Engineer: What is the target?

Analyst: A zeta toxin from Bacteroidota, possibly just one domain of it. The site spans a helical face and the neighbouring strands and loops.

Engineer: Here is the target sequence: MHNLYIIAGCNGAGKTTASYTILPEILNCQEFVNADNIAAGISPFNPASVAFAAGRIMLHRIEELMNEGADFAFETTLSTRSYTSLIKKARAMNYKITLVYFWLSSPAEAMARVAIRVSKGGHDIPQNIIERRYYRGLNNLFGLYMVICDLWMVVNNATEQPELVARGEGDFAELIFKQ

And the starting design, a 77-residue minibinder: MSRLDRFAEEMARFFSRYLNDEQRRELMERYRRHLGDGSFSEFFEELREFVDSHGLDERLLIFIMIMLRAMRRRARQ

Computed backbone of the complex, before any changes:
């Protein structure tokens, strides 16, 4: 049994920070594939110019890791449908797929979080793209990804302590309410 | 009364702190169209329009979508 962790969520949701904390120390997962890191490695001052190439490199690296039977993780907003075939292939190769979706309660909160990141020297993203990815990612989560992953969780990462909002396994789904 | 109608009413009562009576009736009508074979993706867009048109709390998107998934599992059993 091999493990694939999908660290998902809208822009600004804190998924990269959570990945660096959770993957190596808690999950003992040392292989993390992040297209933004690849793009920055190729073109540090203009990573947007190489986004397509970074995506191709990401997919190639994932194929290598799967052929090796390695545990690995990748990061995505889920705003694209392109990972569905990858997840199905990984399951056929005896991977257990765990999806963790870092959720913010509104696209406005996502925009505010990105603005703070930019003020600290991070990458900017146009607000219309943040909003589009926020809703597209949620739509794809429910419409495409939940049914093909073995486990999924939705986490509200708006506070100092992440709060589990919902979880599921197969067809099972549970909303977890804070009283 | 069918299982669909009963569960839709339970869902509406649960979210009564977010919705007035008219909004709850409208949500139940939209939900009934999708509980059976409806697409989660299609209902998500319809729910998004409902939330936007009524100026409602964006958190309802995820809460209602999770409940729909749970309800469809129960309906199949």
């Amino acid at each position: 049994m091999h493990n694939l962790y999908i660290i998902a969520g809208c822009n600004g949701a804190g998924k990269t920070t959570a990945s660096y904390t959770i993957l190596p120390e808690i999950l003992n997962c040392q292989e993390f594939v992040n297209a933004d890191n690849i793009a920055a490695g190729i073109s540090p001052f203009n990573p947007a110019s190489v986004a397509f190439a970074a995506g191709r490199i990401m997919l190639h690296r994932i194929e290598e890791l799967m052929n090796e039977g390695a545990d690995f993780a990748f990061e995505t907003t889920l705003s694209t449908r392109s990972y569905t075939s990858l997840i199905k292939k990984a399951r056929a190769m005896n991977y257990k797929i765990t999806l963790v979706y870092f959720w913010l309660s509104s696209p406005a909160e996502a925009m505010a979080r990105v603005a703070i990141r930019v003020s600290k020297g991070g990458h900017d993203i146009p607000q219309n793209i943040i909003e589009r990815r926020y809703y597209r990612g949620l739509n794809n989560l429910f419409g495409l990804y939940m049914v093909i992953c073995d486990l999924w969780m939705v986490v509200n990462n708006a506070t100092e302590q992440p709060e589990l909002v919902a979880r599921g396994e197969g067809d099972f789904a549970e909303l977890i309410f804070k009283q | 009364m069918s299982r669909l109608d009963r569960f839709a009413e339970e869902m509406a009562r649960f979210f009564s702190r977010y919705l007035n009576d008219e909004q709850r009736r409208e949500l139940m009508e939209r939900y009934r169209r999708h509980l059976g074979d409806g697409s989660f993706s299609e209902f998500f867009e319809e729910l998004r329009e409902f939330v936007d048109s009524h100026g409602l709390d964006e958190r309802l998107l995820i809460f209602i979508m999770i409940m729909l998934r749970a309800m469809r599992r129960r309906a199949r059993q």

Analyst: Binder helix 3 lies against target Y135, L138, N139 and F142, while helix 4 reaches across W103, W152 and L175. All the structures and changes in binding here come from prediction, not measurement. Each variant is compared with its parent, the best design so far.

Engineer: After R13E and F44Y, how well does the binder bind?

Analyst: Probably better than before, so this becomes the parent. In helix 3, F44 lay against target Y135, L138 and N139. Y44 stays against Y135 and L138 and adds hydrogen bonds to W103 and Y134, plausibly because its hydroxyl finds polar partners within an aromatic patch. Position 13, in helix 1, has no lasting contact either way. The pose also shifts, bringing binder S39 and the F40 backbone into hydrogen bonds with target N139, so the hydroxyl can't take sole credit.

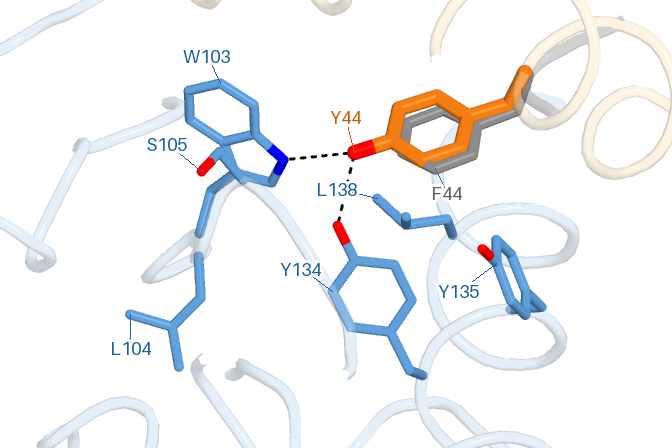
F44Y near target W103, Y134, Y135 and L138, with the old binder overlaid on the new pose, the old side chain gray, the new one orange and target residues blue. Dashes in these pictures mark polar contacts in a single prediction; only those that persist from model to model count as bonds in the text.

Engineer: Quick check on R69Q with R73E: gain, loss or wash?

Analyst: A predicted loss. Both sit in helix 4. R69 hydrogen-bonded to the backbone of target F142 and M146, whereas Q69 merely rests against F142 and G143. R73 formed a salt bridge with target D171, and E73 loses that contact, as might be expected of two like charges.

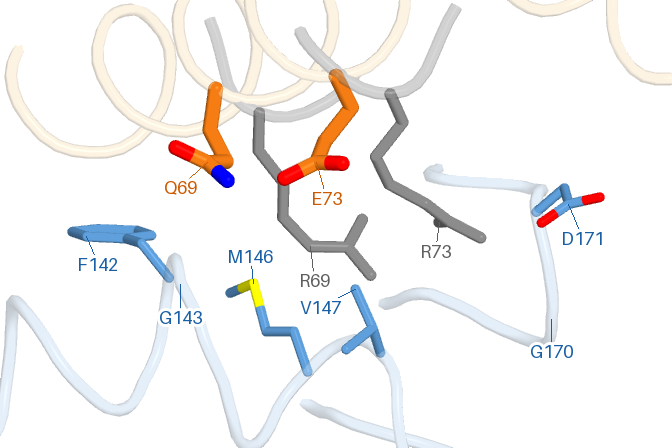
R69Q and R73E with target F142, G143, M146 and D171.

Engineer: Does F63Y with R69Q favour binding or disfavour it?

Analyst: Neither, the prediction suggests, so the parent stays. In helix 4, F63 covered target V165, L175 and F177. Y63 keeps V165 and L175, but trades F177 for a hydrogen bond to the I176 backbone. Q69 again lacks arginine's backbone bonds. Since it is tolerated here, R73E looks the likelier cause of the previous loss.

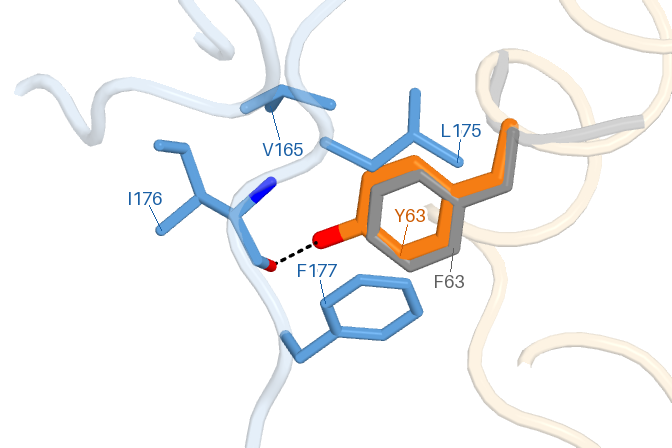
F63Y with target V165, L175, I176 and F177.

Engineer: Do R48A and I62Q compromise binding?

Analyst: Yes, severely, in the prediction. R48, in helix 3, hydrogen-bonded to the backbone of target S105, and I62, in helix 4, nestled among W103, V154 and V165. The variant can't be placed reliably, so there are no new contacts to read. Alanine can't make that side-chain bond, and a polar amide probably suits the hydrophobic patch poorly, but either replacement could be responsible.

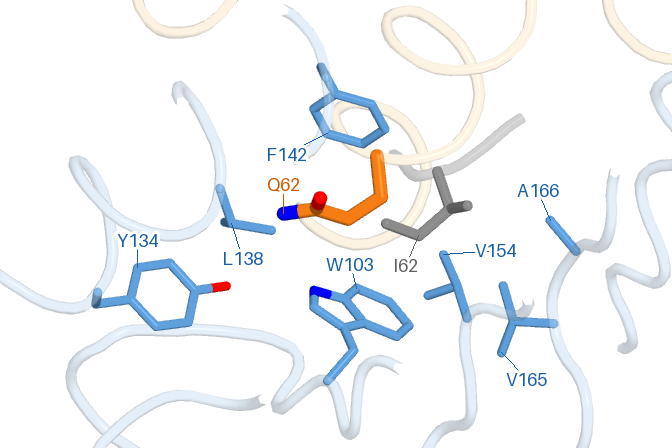
I62Q with target W103, V154 and V165.

Engineer: Would the F63L, R69Q variant bind less well than the parent?

Analyst: No, it is expected to bind about as well, and isn't kept. L63 reaches target V165, L175 and F177 just as phenylalanine did, so this surface seems not to require a ring. Q69 touches only F142, again without an evident overall cost.

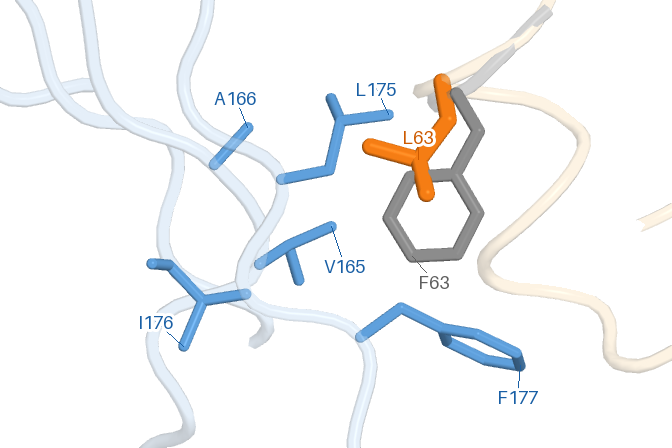
F63L with target V165, L175 and F177.

Engineer: Do S41A and E45R make the binder stickier?

Analyst: Yes, stickier as modelled, and both carry forward into a new parent. In helix 3, A41 keeps serine's contacts with target Y135 and N139, including the backbone hydrogen bond to N139. R45 leans on Y135 as glutamate did, while binder R69 actually loses some contact. The contacts don't explain the gain. Alanine's preference for helices or the charge reversal might contribute.

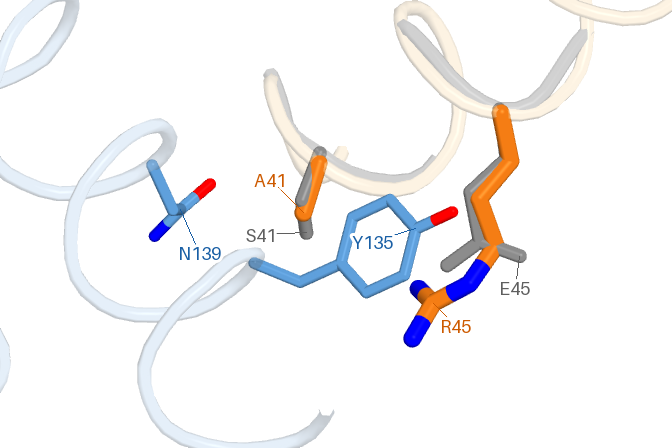
S41A and E45R with target Y135 and N139.

Engineer: How does binding look after E58P and A70L?

Analyst: Probably about as good as before, so neither is adopted. Both are in helix 4. P58 still touches target S105 but lacks glutamate's hydrogen bond to it, which suggests that bond is dispensable. A70 had no persistent contact, and the longer leucine only grazes target D171 and A173.

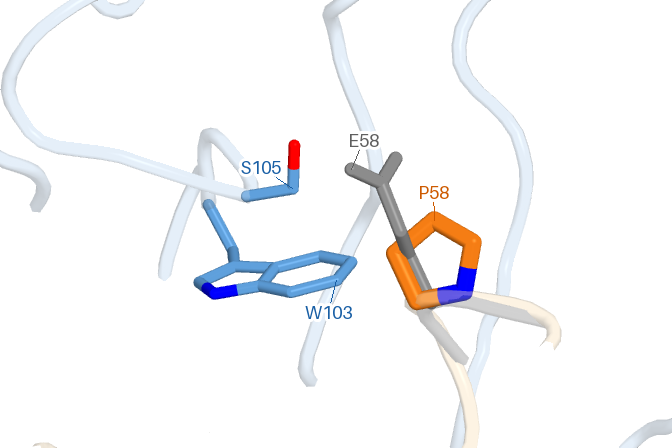
E58P with target W103 and S105.

Engineer: F14L with S39T: gain, loss or wash?

Analyst: A computed loss. F14, in helix 1, rested on target L175, which the smaller leucine hardly reaches. S39, in the loop before helix 3, hydrogen-bonded to target N139. T39 doesn't, despite keeping a hydroxyl, and the backbone bonds from binder F40 and A41 to N139 go too. Threonine's extra methyl may disturb that arrangement, though the two replacements can't be separated.

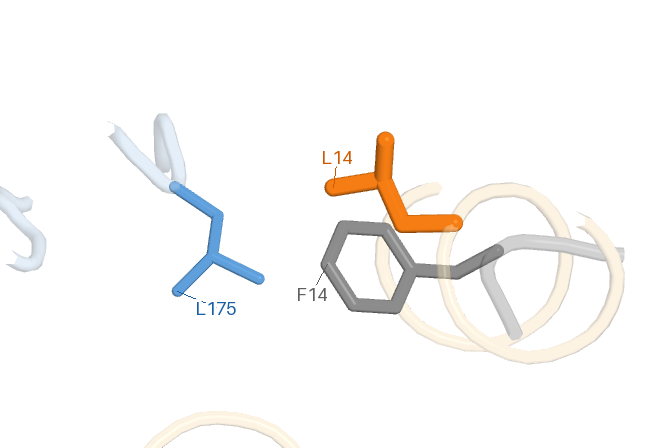
F14L beside target L175, with the old binder overlaid on the new pose.

Engineer: Is binding favoured or disfavoured by F40Y and A70L?

Analyst: Neither, by prediction, and the parent stands. In helix 3, Y40 reproduces phenylalanine's fit against target N139, F142 and G143, along with the backbone hydrogen bond to N139. The ring seems to do the work, as the hydroxyl gains no partner. L70 just brushes target D171.

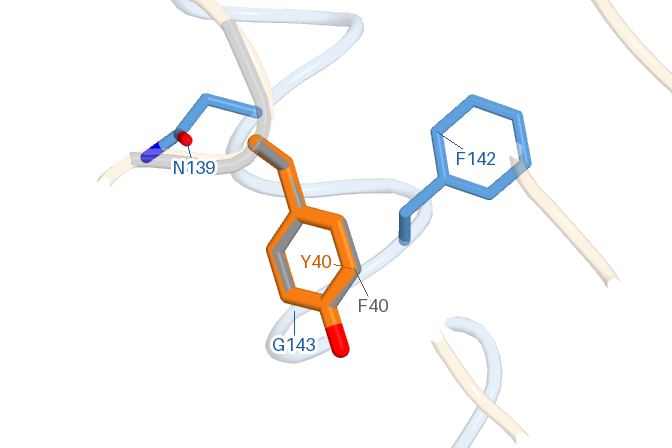
F40Y with target N139, F142 and G143.

Engineer: Does combining F40Y with E58P compromise binding?

Analyst: No, it is predicted to match the parent, which stays. Y40 again preserves the contacts of F40. P58 gives up the hydrogen bond to target S105 and only skims S105 and W103. Each replacement has now been tolerated in two pairings.

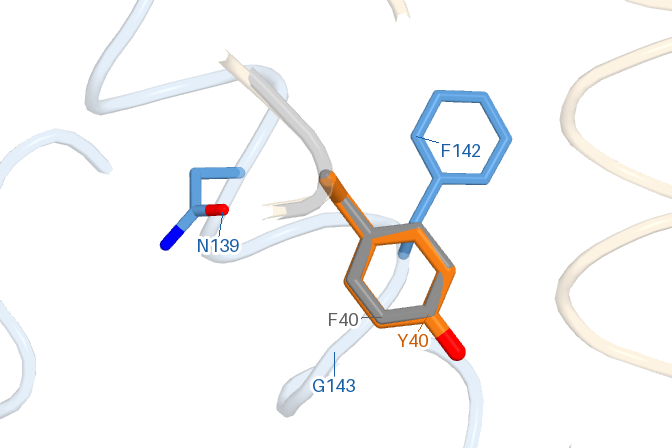
F40Y, from the variant carrying E58P, with target N139, F142 and G143.

Engineer: Would a variant with F40S and F63I bind less well?

Analyst: Yes, far less well, according to the prediction. F40 covered target N139, F142 and G143, and F63 covered V165, L175 and F177. No dependable bound arrangement emerges for the variant. Since position 63 accepts leucine, I suspect the drop from a large ring to a small polar serine at 40, but isoleucine isn't cleared.

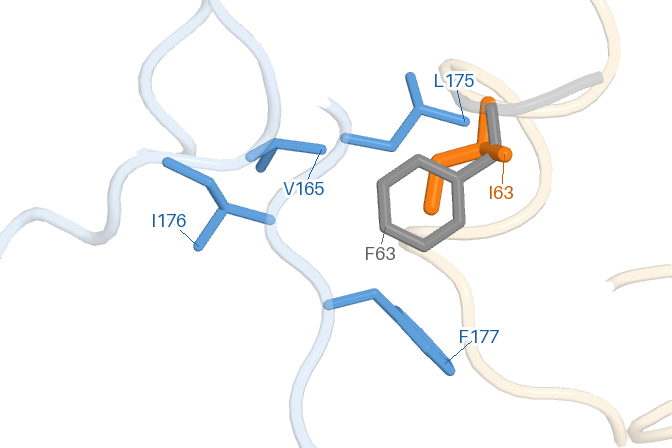
F63I with target V165, L175 and F177.

Engineer: Do Y18F and R59K make it stickier?

Analyst: No, about equally sticky as modelled, so they aren't kept. In helix 1, F18 meets target F177 as tyrosine did. In helix 4, K59 retains arginine's salt bridge to target E163 and its contact with V165. Both replacements conserve the chemistry in use, a ring and a positive charge.

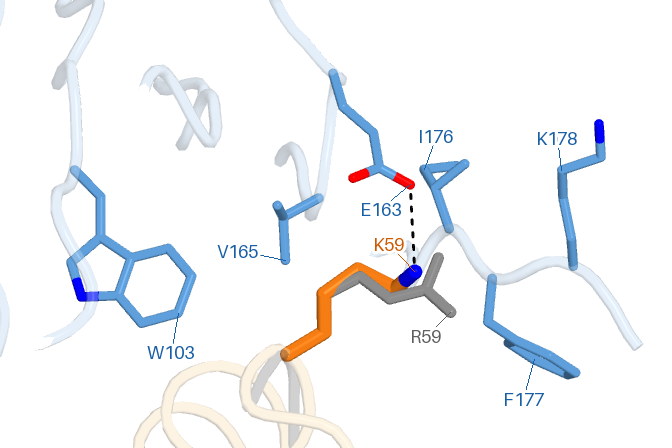
R59K with target E163 and V165.

Engineer: After F40M and M65I, how well does it bind?

Analyst: Probably much less well. M40 still touches target N139 and F142, but loses G143 and the backbone hydrogen bond to N139. Binder S39 and A41 lose their bonds to N139 as well, and a new salt bridge from binder R45 to target E131 doesn't appear to compensate. In helix 4, I65 contacts F142 as methionine did. A flexible chain may be a poor substitute for the flat ring at 40, although branched isoleucine could also fit its helix badly.

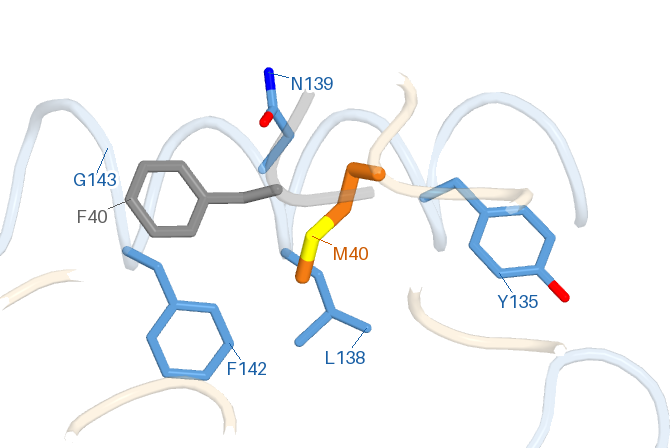
F40M with target N139, F142 and G143.

Engineer: What about E58I with I66Y: gain, loss or wash?

Analyst: The prediction is a loss. I58 exchanges the hydrogen bond to target S105 for contact with W103. In helix 4, I66 sat against target W152 and L175. Y66 keeps W152, leaves L175 and spreads onto F142, M146 and A173, while binder S39 and F40 lose their bonds to N139. Proline also lacked the S105 bond and was tolerated, so tyrosine's bulk is my tentative suspect. Touching more of the target needn't mean fitting it better.

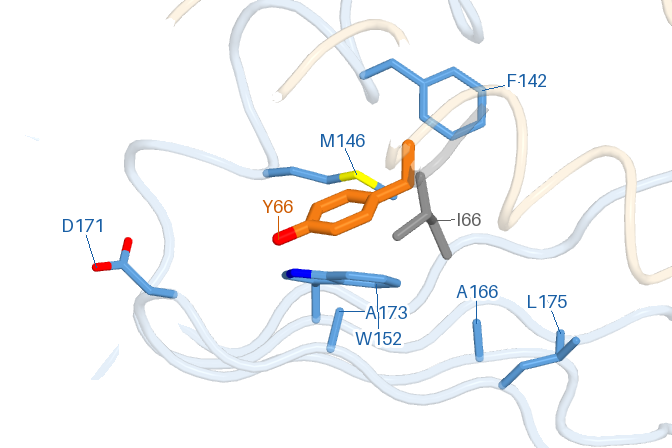
I66Y with target F142, M146, W152, A173 and L175.

Engineer: Do F14Y and F63V favour binding or disfavour it?

Analyst: Neither, it seems from the prediction, so the parent remains. Y14 keeps a ring against target L175. The smaller V63 loses V165 but holds L175 and F177. That branched valine is tolerated here adds to the suspicion that F40S, more than F63I, caused the earlier collapse.

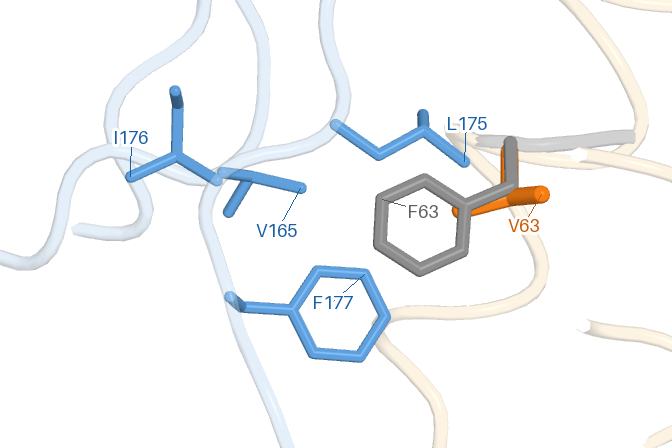
F63V with target V165, L175 and F177.

Engineer: Which design is best overall?

Analyst: The one carrying R13E, S41A, F44Y and E45R. It is predicted to bind better than the start, with a confidently modelled interface.

Its sequence is: MSRLDRFAEEMAEFFSRYLNDEQRRELMERYRRHLGDGSFAEFYRELREFVDSHGLDERLLIFIMIMLRAMRRRARQ

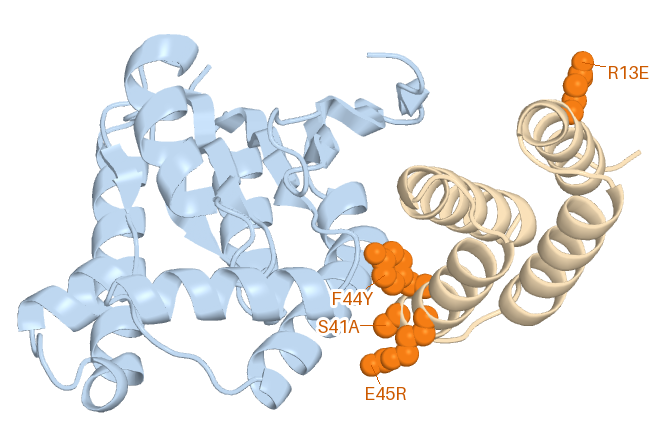
The whole final complex, with the target pale blue, the binder pale orange and side chains that differ from the start as orange spheres.

Engineer: So what does this target want from a binder?

Analyst: On helix 3, the predictions favour phenylalanine or tyrosine at 40 against target F142 and G143, and tyrosine at 44 bonding to W103 and Y134. They favour A41 with R45 beside target Y135, and keeping S39 and R48 as hydrogen-bond partners.

On helix 4, they favour hydrophobic I62, M65 and I66 over the patch formed by target W103, F142, V154, W152 and L175, flanked by positive charges at 59 for E163 and 73 for D171. Position 63 accepts phenylalanine, tyrosine, leucine or valine, and 58, 69 and 70 allow some change. On helix 1, rings at 14 and 18 cover target L175 and F177.

They argue against a non-aromatic residue at 40, a polar one at 62, a bulky ring at 66, an acid at 73, and the combination of F14L with S39T. Every replacement came in a pair, so advice on any single position remains an inference.